# A nanobody against a bacterial Amphi-Trp domain

The surface this nanobody covers on its target, a bacterial Amphi-Trp domain-containing protein, is made of one face of a helix, the edge of a neighbouring strand and some adjoining loops. None of these binders has been made or tested, and every structure and binding effect is computed.

Target sequence: MEKGREFEHRSLQDGNSIGGYLRALADGFERGELTFKGNGSSLTLNPGSLLEFTLRVESVGDHRRLVLTTEWSERSTTPAPDDLRIGQ

Starting nanobody: QVQLQESGGGLVQAGGSLTLSCAVSGLTSRINSMGWFRQAPGKEREFVAAIRLFDGRTYYTDSVKGRFTISRDNAKNTVFLQMNSLKPEDTAVYYCAADTAIVFDEEELFTDYDYWGQGTQVTVSS

The two are predicted to dock like this:
């Protein structure tokens, strides 16, 4: 079975627990390393220096939803190794 | 870099109590979970207890529930294992461990951690 590069978690949590997760995420962003463990797998991400950040808040009837999205690339911006300046 | 140092091990009679301590130094703000593991002679190392530091949730292996309590000192990055009603079967080297991952499922707290102490011997005589 192939494990994708996706990690998902769902649970019911109180505000203290959610605050804990958010504080741990904040530390990871600040140091440039986020490691997640769950569902028998582990995923490490290394956020770049500048990320796309989106915050969406919805309030419909008595339902409330908050979504935070961060997005970045971890591809090297360095050209391929044979970019050795051989006439480049 | 994180360093862990256990203390508090020793010899105790069955039914007695011990408190193990694990002092954490170095880049301690990076640690999200801590745990205690033990290894008896001729056996594999096994999970004993864990605490998830960012929300304080605790987890225990079945054989120690109700007898052992993991806790932390908020001021000193120290984690404790209070061991009560000790049995000869609790005889082992006890290891403190620390992990930097954000752990969602409790089963992930039962496995390898990033940093480990040297261990402290606990011997329970009958």
């Amino acid at each position: 079975m192939e494990k994708g590069r996706e990690f998902e978690h769902r649970s019911l949590q109180d505000g203290n627990s959610i605050g804990g997760y958010l504080r741990a995420l904040a530390d990871g962003f600040e140091r440039g390393e986020l490691t997640f463990k769950g569902n028998g797998s582990s995923l490490t991400l290394n956020p770049g220096s500048l990320l796309e950040f989106t915050l969406r808040v919805e309030s419909v009837g008595d339902h409330r939803r908050l979504v935070l999205t961060t997005e970045w690339s971890e591809r090297s911006t360095t050209p391929a190794p044979d970019d050795l300046r051989i006439g480049q | 870099q994180v360093q862990l140092q256990e203390s508090g091990g020793g010899l105790v009679q069955a039914g007695g109590s011990l408190t193990l301590s694990c002092a954490v130094s170095g880049l301690t703000s990076r640690i999200n979970s801590m745990g205690w593991f033990r290894q008896a002679p001729g056996k594999e190392r096994e999970f004993v207890a864990a605490i998830r530091l960012f929300d304080g949730r605790t987890y225990y292996t079945d054989s120690v529930k109700g007898r052992f309590t993991i806790s932390r000192d908020n001021a000193k990055n120290t984690v404790f294992l209070q061991m009560n009603s000790l049995k000869p079967e609790d005889t082992a080297v006890y290891y403190c461990a620390a992990d930097t991952a954000i752990v969602f499922d409790e089963e992930e707290l039962f496995t390898d951690y990033d940093y480990w102490g040297q261990g402290t011997q606990v011997t329970v005589s009958s």

Numbering runs sequentially along each chain, not by an antibody scheme. At the start, CDR1 touches target R31, CDR2 lies against the helix around target Y21, and CDR3 pairs its backbone with target T35 and K37 on the strand. Each candidate is an edited copy of the template, the best design so far. Edits always refer to the binder.

## The helix face and the pocket beside it

Does R52Y, in CDR2, strengthen the binder's hold on the target? Prediction: no, binding stays roughly where it was. Binder R52 hydrogen-bonds to target Y21, which the tyrosine only grazes. Binder R57 picks up a bond to Y21, which may make up for the loss. The template is unchanged.

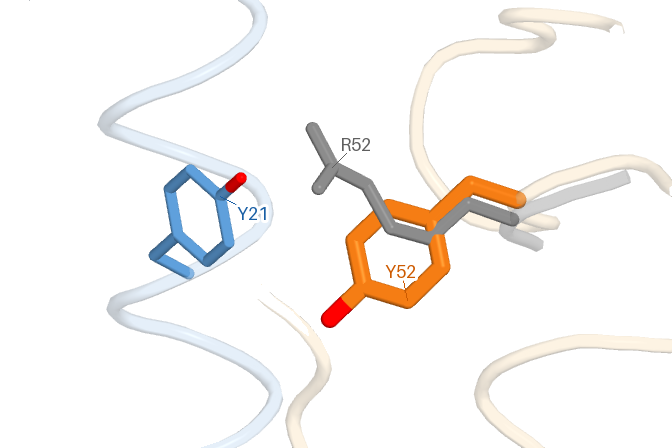
R52Y beside target Y21, with the old side chain in gray, the new one in orange and the target in blue. Only one of the repeated predictions is pictured each time, with dashes for its possible hydrogen bonds; only those that persist from model to model count as bonds in the text.

Do T100W and F104R, in CDR3, bring about stronger binding than the template's? Prediction: no, binding weakens. The candidate has no reliable pose, so only the old contacts offer clues. Binder T100 hardly reaches target R31, but binder F104 sits in an aromatic pocket of target F7, H9, Y21 and F36. A charge may suit that pocket poorly, though the bulky tryptophan could also be responsible.

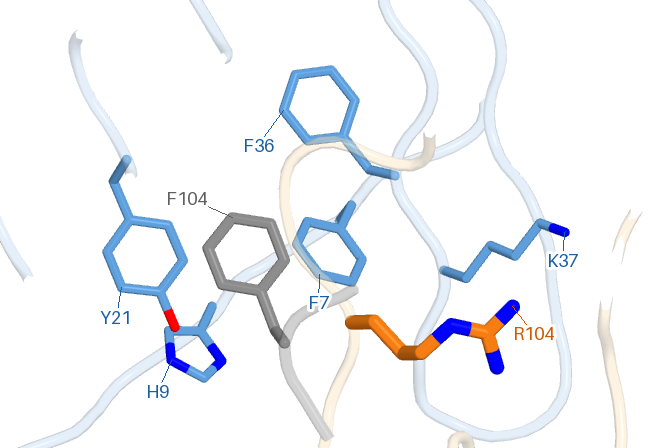
F104R with target F7, H9, Y21, F36 and K37.

Does R30E, in CDR1, weaken or strengthen binding? Prediction: neither; it holds steady. Binder R30 rests against target R31, placing like charges close together. Glutamate removes that pairing and keeps the contact, but forms no salt bridge. Reversing the charge is apparently not enough, and the template stays.

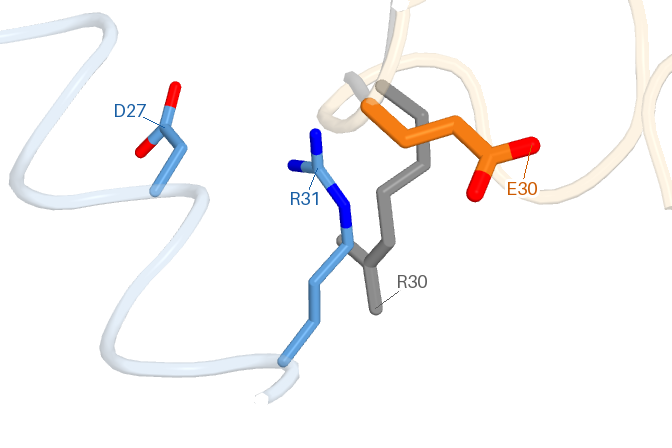
R30E near target D27 and R31.

Does R30S strengthen binding to the target? Prediction: yes, it does. Serine also keeps the contact with target R31 without the repulsion. Since glutamate brings no gain, the advantage may lie in a small, uncharged side chain between target R31 and the acidic D27. R30S enters the template.

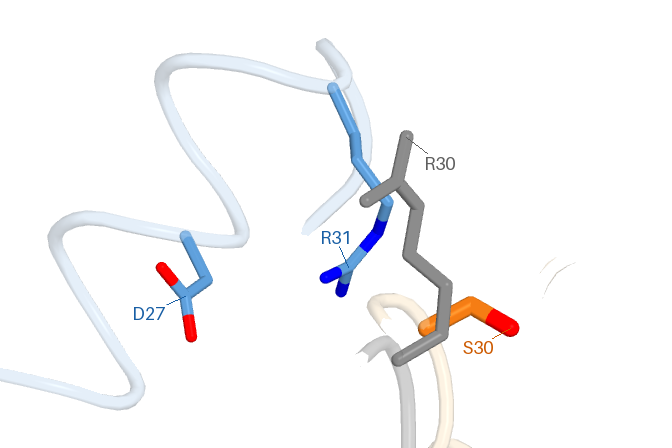
R30S near target D27 and R31.

## The strand edge and the CDR2 contacts

Are A101L and D105S, in CDR3, likely to strengthen binding? Prediction: no, they probably weaken it greatly. No trustworthy pose emerges. In the template, binder A101 lies against target T35 and K37, while binder D105 touches target G38 and hydrogen-bonds to the backbone of N39. Leucine may crowd the strand, or serine may fall short of the loop; the two effects cannot be separated.

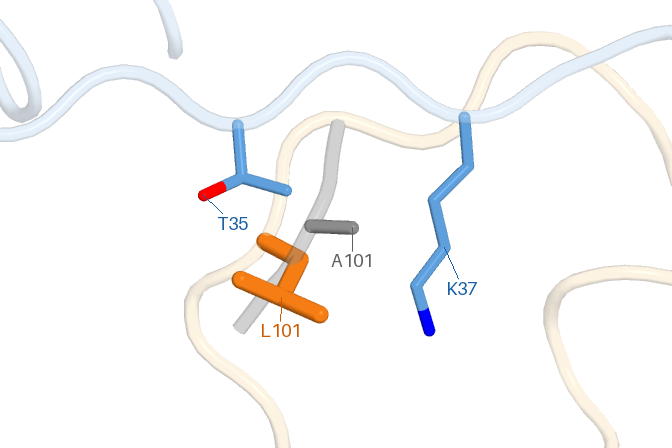
A101L with target T35 and K37.

Does the R57S variant, edited in CDR2, hold the target more tightly? Prediction: seemingly not; its grip loosens. The arginine hydrogen-bonds to target Q13 and S17, whereas serine makes no lasting contact. Binder R52 also loses its bond to target Y21. Reaching this polar patch probably takes a long side chain, and R57 is retained.

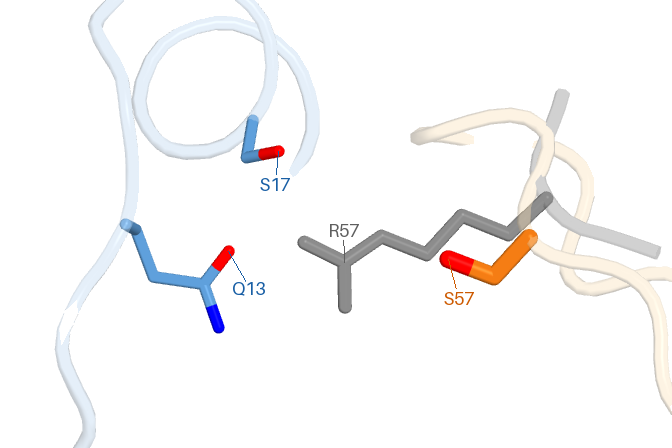
R57S with target Q13 and S17.

Does F54T, also in CDR2, strengthen the binder's hold? Prediction: no, binding remains about where it was. Phenylalanine covers target G20, Y21 and A24, while threonine touches only Y21, and binder V103 loses contact with target K37. The large ring appears dispensable, but this candidate does not replace the template.

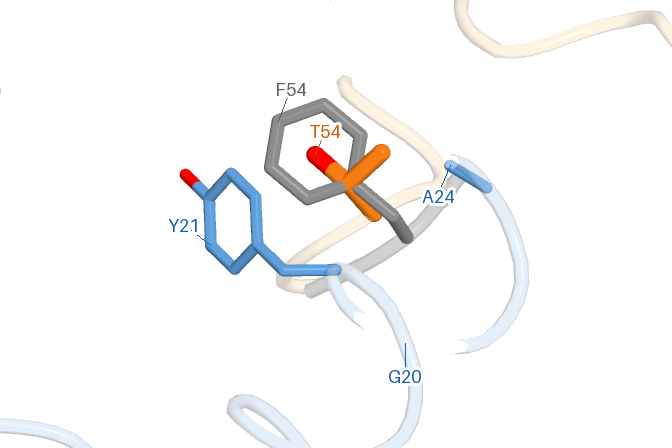
F54T with target G20, Y21 and A24, the old binder laid onto the new pose.

## CDR3 from the pocket to the glycine-rich loop

Do F104Q and D105E together bring about stronger binding than the template's? Prediction: yes, stronger binding results. Binder Q104 leaves the aromatic pocket and rests against target K37. Binder E105 gives up the aspartate's bond to target N39, but contacts F7, H9 and G38, hydrogen-bonds to H9 and pairs its backbone with K37.

The neighbours rearrange too. Binder I102 gains target L34 while losing Y21 and its backbone bond to K37, and binder D55 gains a bond to target S17. Binder V103 now occupies the pocket and pairs with the K37 backbone. CDR3 seems to have shifted along the strand into a better fit. Both edits join the template, and neither can be credited alone.

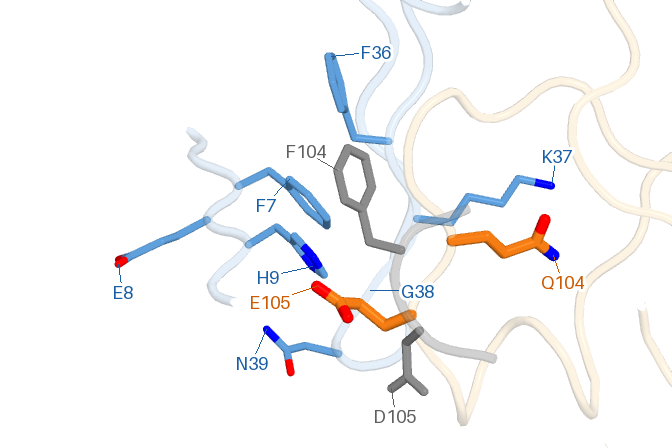
F104Q and D105E with target F7, E8, H9, F36, K37, G38 and N39.

Do N32W in CDR1 and E108W in CDR3 weaken or strengthen binding? Prediction: they weaken it sharply. The complex cannot be placed with confidence. Binder N32 only brushes target A24, while binder E108 lies on target K37 and G38 and hydrogen-bonds to the backbone of N39 and G40. Tryptophan cannot accept those bonds as a carboxylate does, and either new ring might be too bulky.

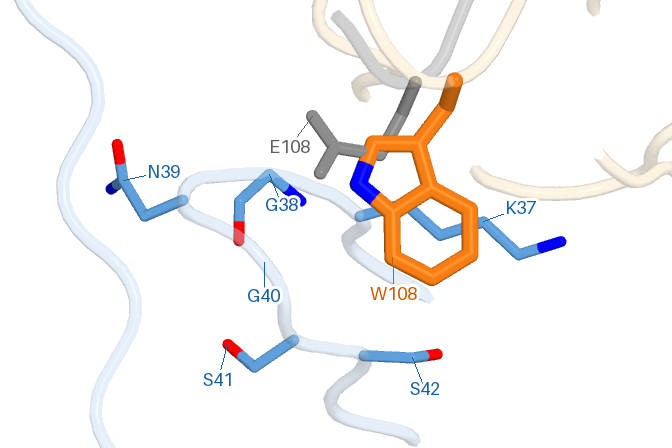
E108W with target K37, G38, N39, G40, S41 and S42.

Does E108D strengthen binding to the target? Prediction: no, binding gets weaker. Aspartate keeps the same contacts with target K37 and G38 and the same backbone bonds to N39 and G40, so the contacts do not explain the loss. Perhaps the shorter side chain reaches them with more strain. E108 stays.

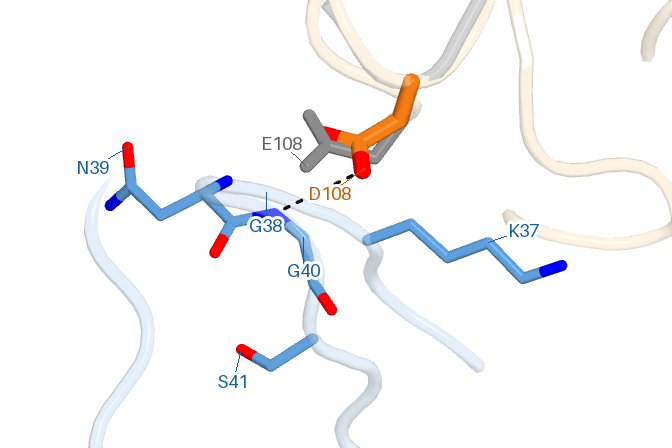
E108D with target K37, G38, N39, G40 and S41.

Is Q104L likely to strengthen binding? Prediction: no, it probably weakens it. Where glutamine rests on target K37, leucine turns toward target F7, H9 and F36 and makes backbone bonds to H9 and K37. Binder I102 regains its bond to target K37 but loses L34, and binder V103 loses target F7. This resembles the starting arrangement, suggesting that a hydrophobic residue at 104 competes with V103 for the pocket. Q104 stays.

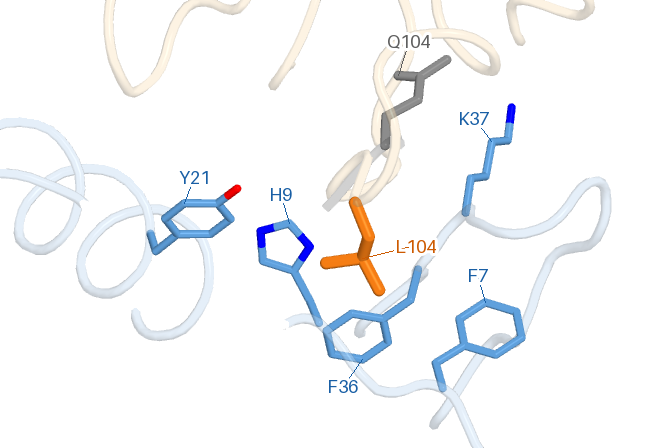
Q104L with target F7, H9, Y21, F36 and K37.

Does the variant with S29Y in CDR1 and V103P in CDR3 hold on more tightly? Prediction: seemingly not; its grip loosens drastically. It yields no dependable pose. Binder S29 is only marginally in contact with target D27, while V103 fills the pocket and pairs with the target K37 backbone. Proline lacks a backbone NH and fits strands poorly, making it the likelier cause, although the tyrosine is not ruled out.

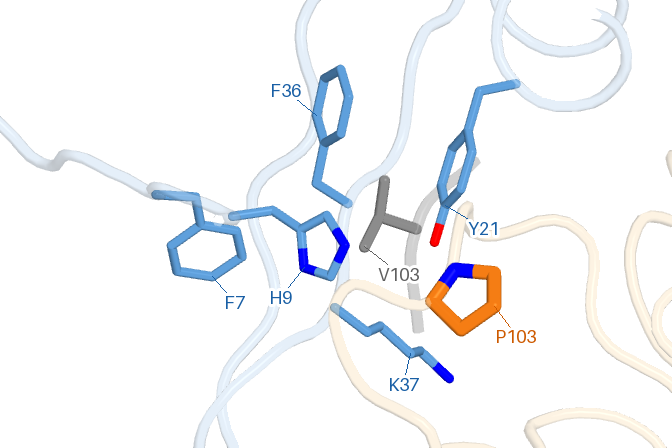
V103P with target F7, H9, Y21, F36 and K37.

## Nonpolar contacts around the target's aromatic residues

Does F54V strengthen the binder's hold on the target? Prediction: yes, it strengthens binding. In this template, phenylalanine touches target S17, G20 and Y21, and valine keeps the latter two. The bonds from binder R52 to target Y21 and from binder D55 to target S17 disappear, so the contacts do not account for the gain. A compact nonpolar group may sit better on the helix. The similarly shaped but polar threonine is neutral, though on an earlier template. F54V is carried forward.

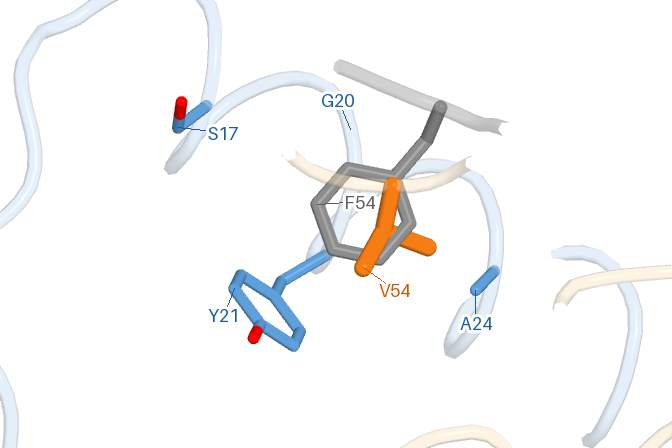
F54V with target S17, G20, Y21 and A24.

Does V103I bring about stronger binding than the template's? Prediction: no, binding matches it. Isoleucine touches the same target F7, H9, Y21 and F36 and preserves the backbone pairing with K37. The pocket seems to tolerate the extra carbon without rewarding it, so valine remains.

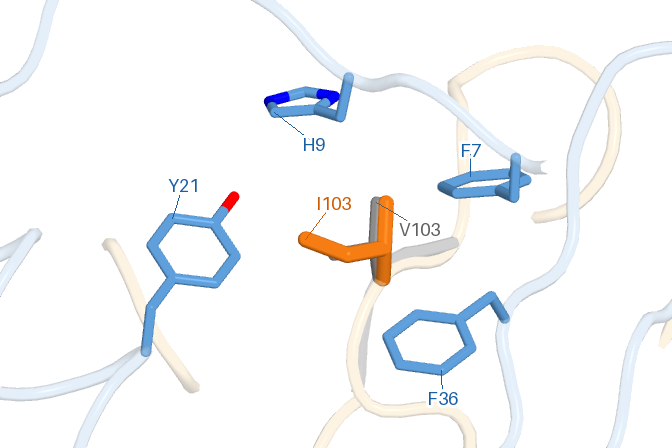
V103I with target F7, H9, Y21 and F36.

With V54 in place, does Q104L weaken or strengthen binding? Prediction: it weakens it greatly. Leucine again moves onto target F7, H9 and F36. Binder V103 loses target F7, and binder I102 trades target L34 for Y21 and the K37 backbone. Binder S30 also loses a hydrogen bond it now makes to target R31. The repeat supports the idea that a polar residue at 104 keeps CDR3 in its shifted position.

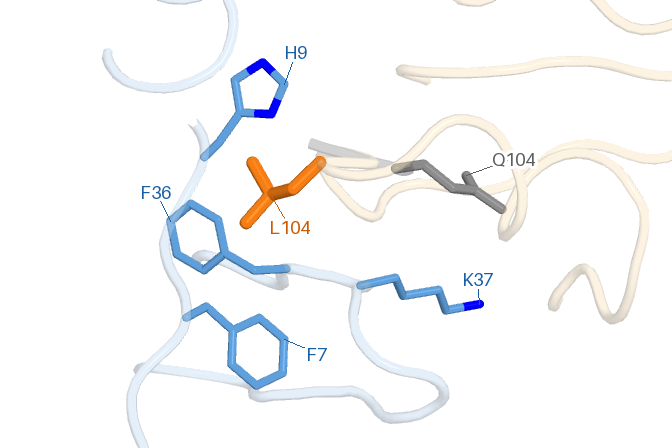
Q104L with target F7, H9, F36 and K37, the old binder laid onto the new pose.

## CDR1 at the helix end, with CDR3

Does N32K strengthen binding to the target? Prediction: no, binding gets much weaker. Asparagine scarcely meets target A24, whereas lysine lies against it and forms a salt bridge with target D27. However, binder S30 loses its bond to target R31. The long, charged side chain may disturb the fit of CDR1 by more than an exposed salt bridge can repay. N32 is kept.

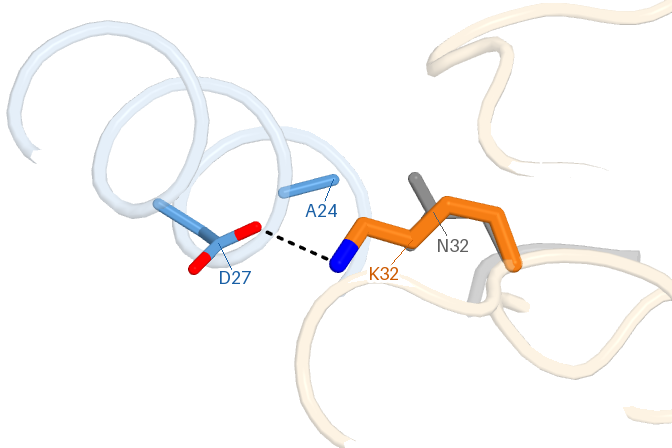
N32K with target A24 and D27.

Are S30Y and E105L likely to strengthen binding? Prediction: no, they probably weaken it. Tyrosine covers target D27 and R31 but lacks the serine's hydrogen bonds to them. Leucine keeps the glutamate's packing and backbone pairing, but not its bond to target H9. Binder D55 gains bonds to target Q13 and Y21, while binder V103 loses target F36 and binder D112 loses a backbone bond to target K37. Each edit trades hydrogen bonding for packing, and either could be the cost.

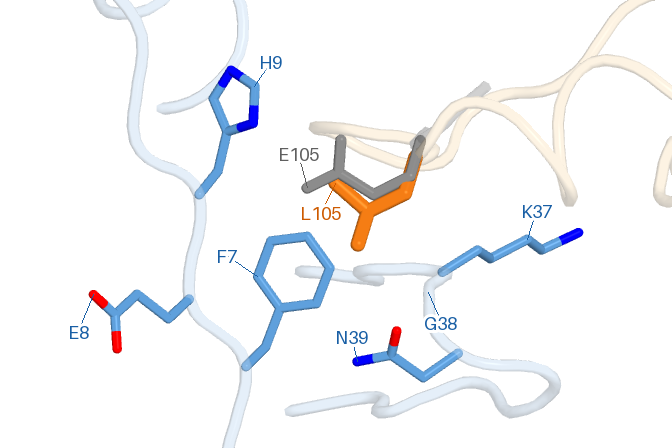
E105L with target F7, E8, H9, K37, G38 and N39.

Does the variant combining N32K and Q104L hold on more tightly? Prediction: seemingly not; its grip is far looser. Binder K32 again bridges to target D27, and here it also sits near the like charge of target R31. Binder L104 returns to target F7, H9 and F36. The contacts of binder S30, D99 and I102 suffer, respectively losing a bond to target R31 and packing on K37 and L34. Each edit is unfavorable alone, and neither rescues the other.

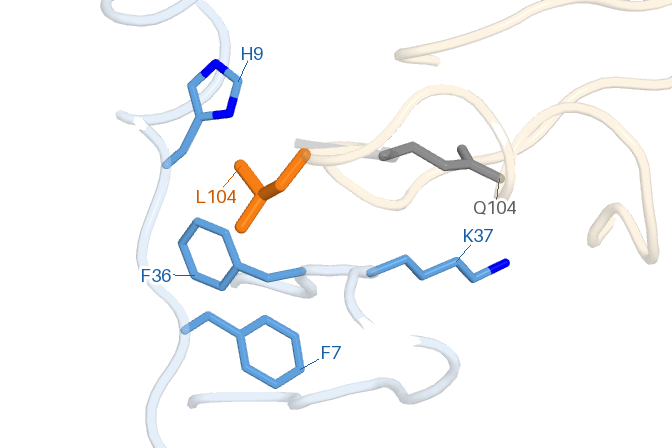
Q104L with target F7, H9, F36 and K37.

## The whole interface

The best design carries R30S, F54V, F104Q and D105E. It is predicted to bind far better than the starting nanobody, with moderate confidence in the modelled interface.

Final sequence: QVQLQESGGGLVQAGGSLTLSCAVSGLTSSINSMGWFRQAPGKEREFVAAIRLVDGRTYYTDSVKGRFTISRDNAKNTVFLQMNSLKPEDTAVYYCAADTAIVQEEEELFTDYDYWGQGTQVTVSS

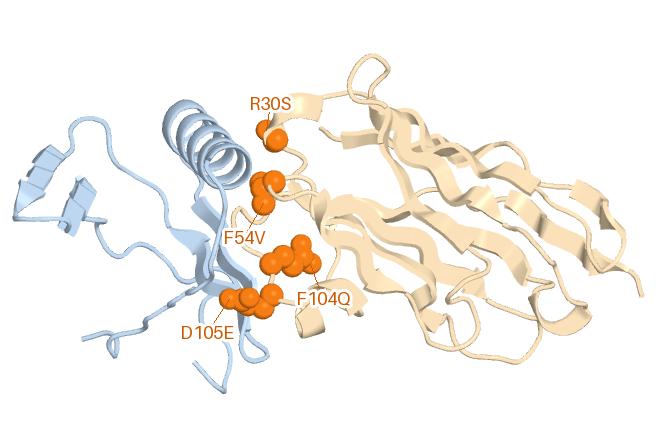
The final complex, with the target in pale blue, the binder in pale orange and side chains that differ from the start as orange spheres.

What does this target want from a binder? The predictions favor a CDR3 that pairs its backbone with the target strand through positions 102, 103 and 105. Binder I102 covers target A24, L25, L34 and F36, and valine or isoleucine at 103 fills the aromatic pocket. Position 104 does better with polar glutamine than with leucine. Glutamate at 105 reaches target H9, and glutamate beats aspartate at 108. Acidic binder D99, D112 and D114 form salt bridges with target K37, though no edit probes them.

On the helix side, the predictions favor a small, uncharged serine at 30, a compact nonpolar valine at 54 and arginine over serine at 57. They argue against lysine at 32 and leucine at 104. Less certainly, because these edits come only in pairs, they also argue against proline at 103 and added bulk at 101 or 108.